# Editing a nanobody against a bacterial acylphosphatase

The target was a bacterial acylphosphatase: MITRFRLHIQGKVQGVFYRKSAQIHALSLNLKGWVRNLPDGSVEAEIEGDPEACQAMIQWCRQGPPMAQIRDVAVEEIPVCGDTQFIVRK

The starting binder was a 126-residue nanobody: EVQLQASGGGLVQAGGSLRLSCAASGRTFGILMIAWFRQAPGKEREFVTAIDWLGGSTSYTDSVKGRFTISRDNAKNTVYLEMNSLKPEDTAVYYCATATRWSDELVRSLDLKYYWGQGTQVTVSS

Folding the sequences together gives this model.
Amino acid sequence: MITRFRLHIQGKVQGVFYRKSAQIHALSLNLKGWVRNLPDGSVEAEIEGDPEACQAMIQWCRQGPPMAQIRDVAVEEIPVCGDTQFIVRK
Amino acid sequence: EVQLQASGGGLVQAGGSLRLSCAASGRTFGILMIAWFRQAPGKEREFVTAIDWLGGSTSYTDSVKGRFTISRDNAKNTVYLEMNSLKPEDTAVYYCATATRWSDELVRSLDLKYYWGQGTQVTVSS
């Protein structure tokens, strides 16, 4: 069974290794999708895979790497897309 | 689709206690949160409390803090609302709800699309 979620991560989350750390963690959970910085200073991601792995990734995103300061993580379930990799965009 | 069933309502005297249950069935994988709302006669439905399914973080409206406790049993796909020190103004139909979009900042927002269960009546007499 496969699910997909869109995440919007706000706080001190750019310039703190967030995107690379997210990619490493998502790959360890066998998740597909992507992560990117947004112009407003937040981070956006889409994650796709096993429901329990997606839930674990969402919990990780609330903590982030050591230098991140997370204010909020908004989560939305979205239609499955069929990604085959987990990439850092831009 | 997820289906929610609220139960455990009843008639109780002021100062009394009740425990409500919200059982989830159907498409239960990926549940992110459960919230309780209530609607008194002639009033709009209002937020009472919510629990984050994964992290167990809780939120309460000010009028119930210290009296109501929300908890979860993920193995049973069930959320409980322990209501203590009940007051006549707590009289309402209580609804549980879930959303496919959620954050701590959004949980009270009118922008969330909630999926509702059937309500359960709580009546507190003086």

Numbering is sequential along each chain. Nothing was tested at the bench, so all structures and effects on binding are computed predictions.

The site spanned the target's strands around F5 and R71 to E77, and a helix carrying P51, Q55, Q59 and R62. The binder's CDR3 ran along the R71 to E77 strand, making backbone hydrogen bonds. In CDR2, D52 formed a salt bridge with target R62, while CDR1 packed F29 and L32 against largely nonpolar surface.

## 1. T100L and D104S

With T100L and D104S in CDR3, predicted binding appeared unaffected, and neither was kept. Serine removed a negative charge beside target D72 and added a hydrogen bond to it. However, L100 lacked threonine's backbone bond to target E77, so gains and losses may have cancelled.

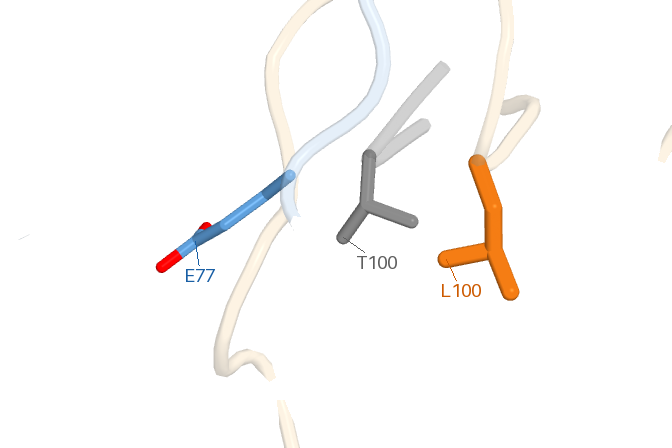
T100L near target E77, with the old side chain gray, the new one orange and target residues blue. Each close-up shows one of several predicted models, with close polar atoms joined by dashes; the discussion ignores those that don't recur across predictions.

## 2. L32V, G55Q and R101Y

The L32V, G55Q, R101Y variant's predicted engagement faded, leaving no reliable pose. Binder L32 had rested on target F5 and V75, R101 on E76, and G55 had grazed Q59. Valine may have been too short for its nonpolar patch, though any of the edits could have been responsible.

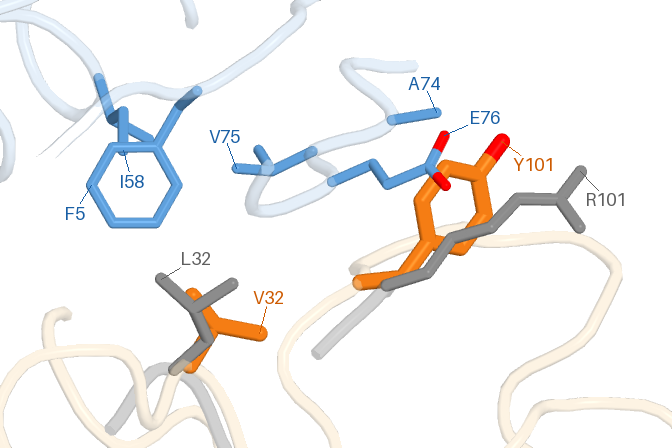
R101Y and L32V overlaid on the earlier pose, with target F5, I58, A74, V75 and E76.

## 3. F29Y, G30L and G55H

F29Y, G30L and G55H left the binder on par with the running best in predicted binding, and were dropped. The pose shifted: Y29 left target M1 and P51 to join L30 on F5, displacing binder L32, while H55 only brushed the helix. CDR3 rearranged too, apparently trading one set of contacts for an equivalent one.

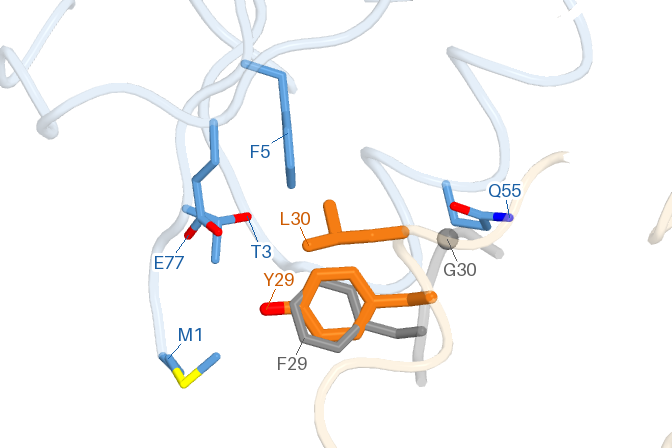
F29Y and G30L, with the old binder overlaid on the new pose, near target M1, T3, F5, Q55 and E77.

## 4. G30S and E105D

When G30S and E105D were made, binding was predicted to be far better, and this candidate became the running best. The contacts did not explain it. In CDR1, S30 only grazed target E77. In CDR3, the shorter D105 lost glutamate's salt bridge to target R71, although it also escaped the like charge of D72. Several neighbouring CDR3 contacts loosened as well.

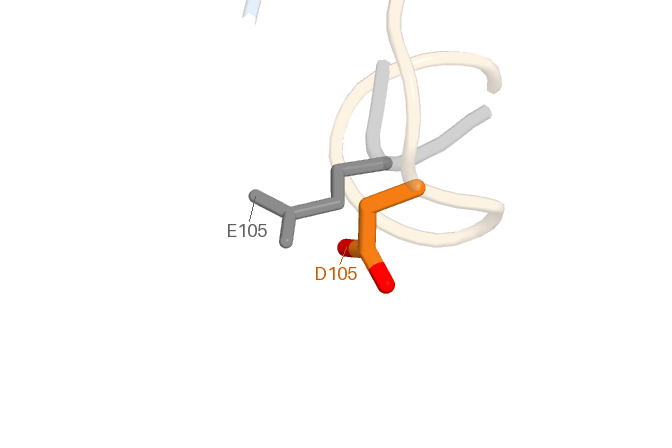
E105D, with the old binder overlaid on the new pose and no target residue close enough to draw.

## 5. G55N and W102F

With G55N and W102F, computed binding went down. Binder N55 stayed as marginal as glycine had been. F102 packed against target R62 and made a backbone bond to V73, both of which tryptophan had merely skimmed. These added contacts gave no reason for the decline.

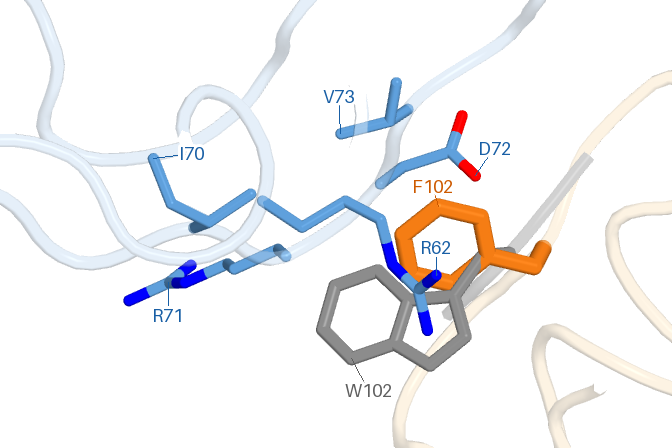
W102F beside target R62 and I70 to V73.

## 6. S30G, D52N and G55N

For S30G, D52N and G55N, predicted binding deteriorated sharply relative to the running best, and no dependable pose emerged. Binder positions 30 and 55 had made only glancing contact. D52N removed the charge that paired with target R62, making it the likeliest cause, though it was not tested alone.

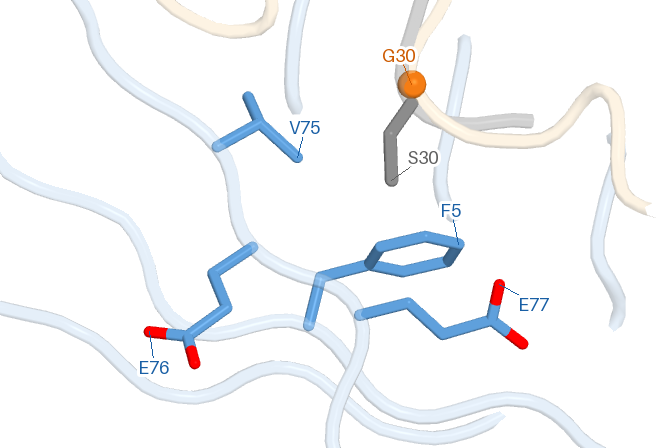
S30G overlaid on the earlier pose, near target F5, V75, E76 and E77.

## 7. F29V, W102R and D104E

In the presence of F29V, W102R and D104E, modelled binding appeared greatly diminished, with no settled pose. Valine shrank the side chain covering target M1, T3 and P51, and R102 brought positive charge near target R62. Either might have hurt, while binder D104 had no stable contact to lose.

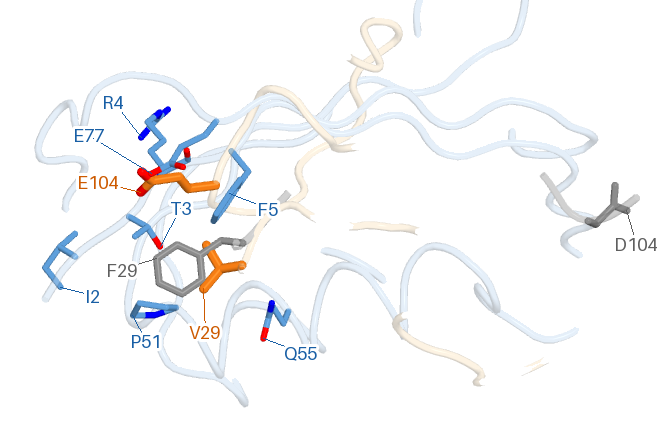
F29V and D104E overlaid on the earlier pose, with target residues including T3, F5, P51 and Q55.

## 8. R27N and D52R

The R27N, D52R variant's predicted engagement fell steeply, and its placement was uncertain. Binder R27 had formed a salt bridge with target E77, as D52 had with R62. The edits neutralised one pairing and made the other repulsive, plausibly removing electrostatic anchors from both CDR1 and CDR2.

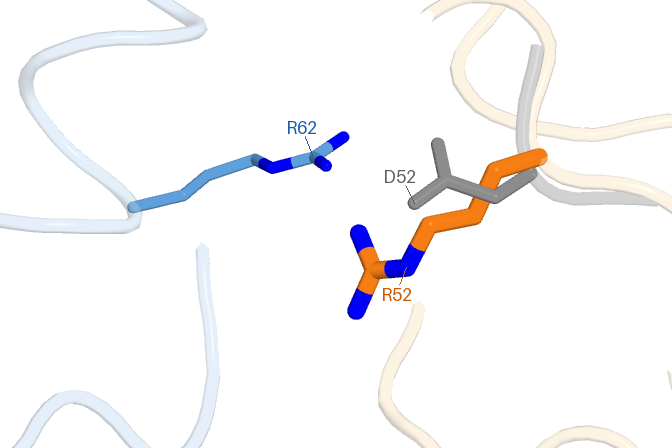
D52R overlaid on the earlier pose, beside target R62.

## 9. T100R and W102L

T100R and W102L made the binder inferior to the running best in the prediction. R100 remained peripheral, like threonine before it. L102 gained a backbone bond to target V75, and binder D104 reached target R62, so the contacts did not account for the loss.

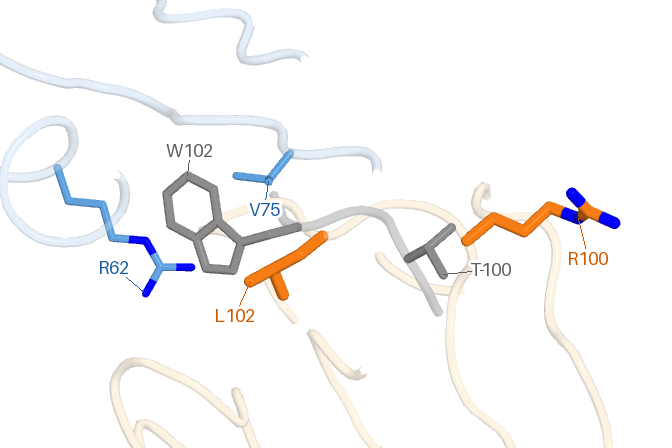
W102L and T100R, with the old binder overlaid on the new pose, near target R62 and V75.

## 10. L32F and T100V

Once L32F and T100V were made, binding was expected to be far poorer. Yet F32 extended leucine's packing on target V75 to F5 and I58, and V100 gained a backbone bond to V75. Perhaps the ring crowded the space between helix and strands, but the contacts showed no clear defect.

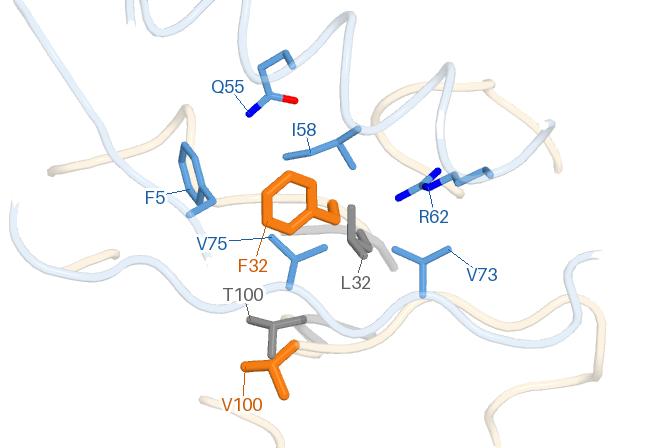
L32F and T100V among target F5, Q55, I58, R62, V73 and V75.

## 11. S30Q, R101G and D104N

With S30Q, R101G and D104N, predicted binding went far down, and no convincing pose remained. Binder S30 had only skimmed target E77, and the other two had no lasting contacts. Glutamine may have been too bulky, or glycine may have made CDR3 too flexible.

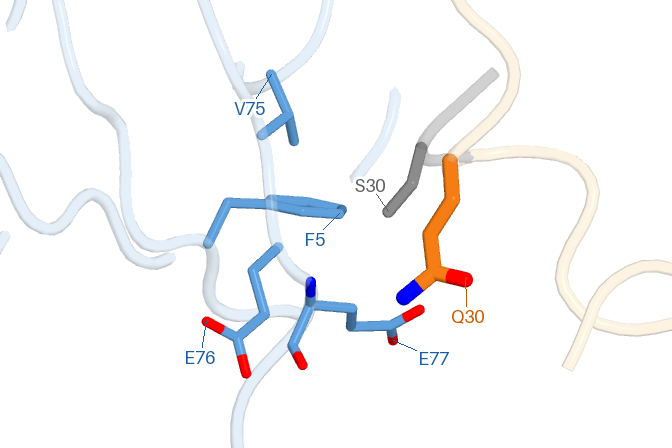
S30Q overlaid on the earlier pose, near target F5, V75, E76 and E77.

## 12. F29S and T100R

For F29S and T100R, computed binding persisted about unchanged, and the running best stayed. S29 gave up target M1 and T3 but kept P51 and added a backbone bond to Q55, while R100 made one to E77. The ring at binder position 29 was thus dispensable here, perhaps because these bonds compensated.

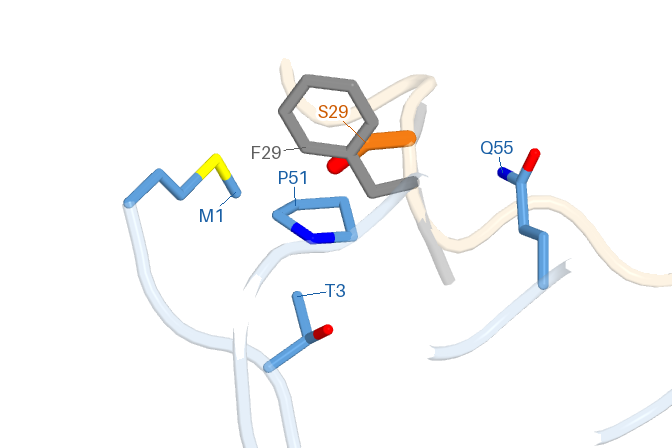
F29S, with the old binder overlaid on the new pose, near target M1, T3, P51 and Q55.

## 13. L54S, W102F and D104W

In the presence of L54S, W102F and D104W, predicted binding appeared greatly enhanced, and all three were carried forward. S54 surrendered leucine's packing on target Q55, I58 and Q59. F102 and W104, previously loose positions, made backbone bonds to target V75 and D72. CDR3 probably sat better along the strand, though no edit could be credited alone, and W102F had also appeared in the unsuccessful candidate 5.

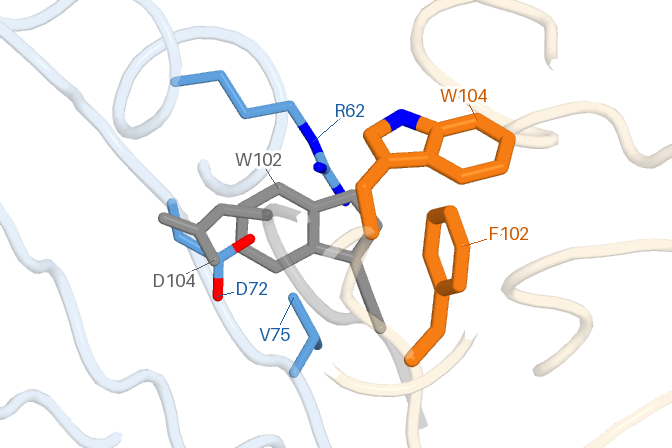
W102F and D104W, with the old binder overlaid on the new pose, near target R62, D72 and V75.

## 14. G55N and L110G

The G55N, L110G variant's predicted engagement intensified, making it the running best. Binder N55 packed on target Q59, where glycine had made no stable contact. Neighbouring S54 now packed on target I58 and Q59 and hydrogen-bonded to R62. Binder position 110 had no steady contact either way, so a snugger CDR2 seemed the likelier explanation. G55N had accompanied losses while position 54 was leucine, hinting that context mattered.

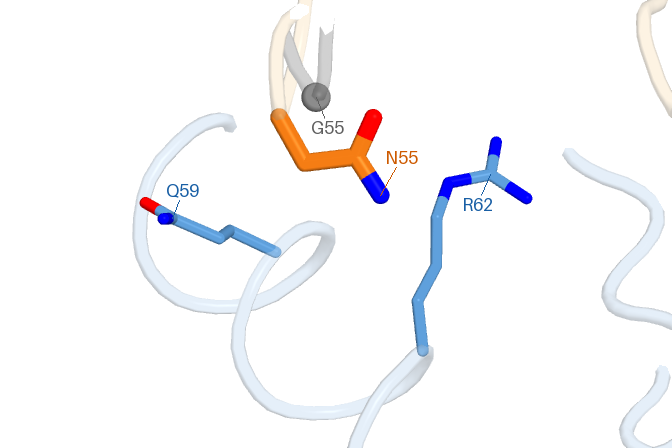
G55N beside target Q59 and R62.

## 15. N55G and T100R

N55G and T100R left the binder below the running best in predicted binding. Glycine lost the packing on target Q59, R100 lost the backbone bond to E77, and binder F29 came away from M1, T3 and P51. The loosening was spread across the loops, so either edit could have caused it.

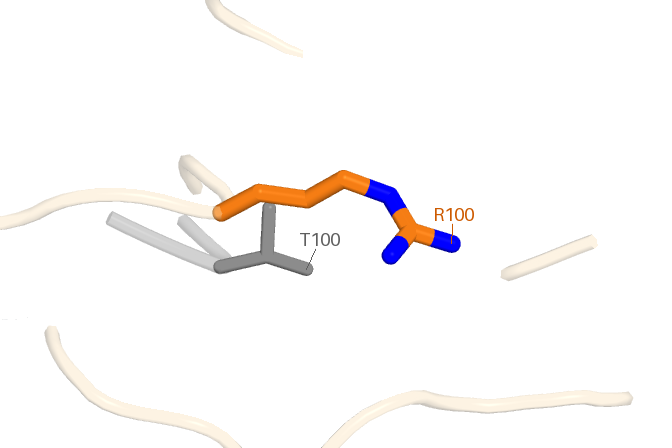
T100R, with no target residue close enough to draw.

## 16. F29Q and S103G

When F29Q and S103G were made, binding was predicted to be far poorer, without a trustworthy pose. Glutamine replaced the ring on target M1, T3 and P51, while glycine removed the side chain that bonded to D72 and rested on A74. Since position 29 had tolerated serine, losing binder S103 was perhaps the more damaging change.

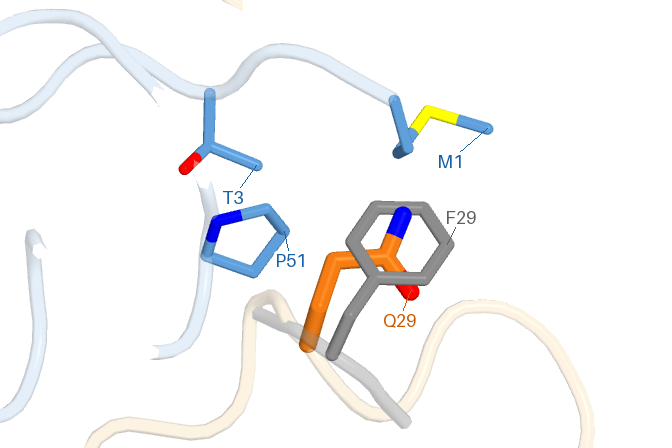
F29Q overlaid on the earlier pose, near target M1, T3 and P51.

## 17. F29S, S54L and D105R

With F29S, S54L and D105R, computed binding dropped heavily, and no pose was well supported. S29 again removed the ring, and L54 could not make serine's hydrogen bond to target R62. Binder D105 had by now formed a salt bridge with target R71, so arginine there would probably have been repelled.

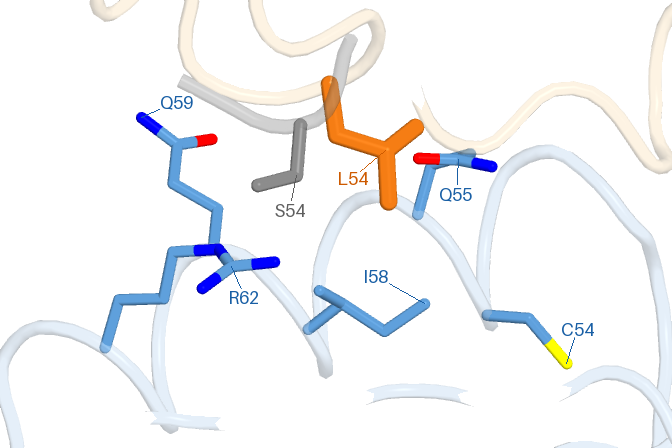
S54L overlaid on the earlier pose, near target C54, Q55, I58, Q59 and R62.

## What this target wants

The best design was candidate 14, carrying G30S, L54S, G55N, W102F, D104W, E105D and L110G. It had a confidently modelled interface and was predicted to bind far better than the start.

Its sequence was: EVQLQASGGGLVQAGGSLRLSCAASGRTFSILMIAWFRQAPGKEREFVTAIDWSNGSTSYTDSVKGRFTISRDNAKNTVYLEMNSLKPEDTAVYYCATATRFSWDLVRSGDLKYYWGQGTQVTVSS

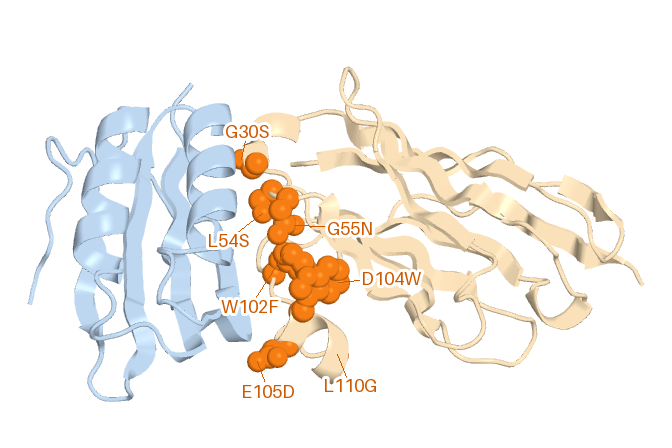
The final complex, with the target pale blue, the binder pale orange and side chains that differ from the start as orange spheres.

The predictions favored a CDR3 laid along the target's strand, with the backbones of T100, F102, W104 and D105 bonding to target E77, V75 and D72, and the small S103 fitting against D72 and A74. They favored complementary charges: binder D52 against target R62, D105 against R71, and R27 against E77.

Small polar side chains suited binder positions 54 and 55 against the helix, and position 30 beside target E77. Leucine at 32 suited target F5 and V75. Phenylalanine at 29 covered target M1, T3 and P51, but was sometimes replaceable.

The predictions argued against removing or reversing those charges, resizing L32, or putting glycine at 101 or 103. Because edits always came in groups, each of these preferences remains an inference.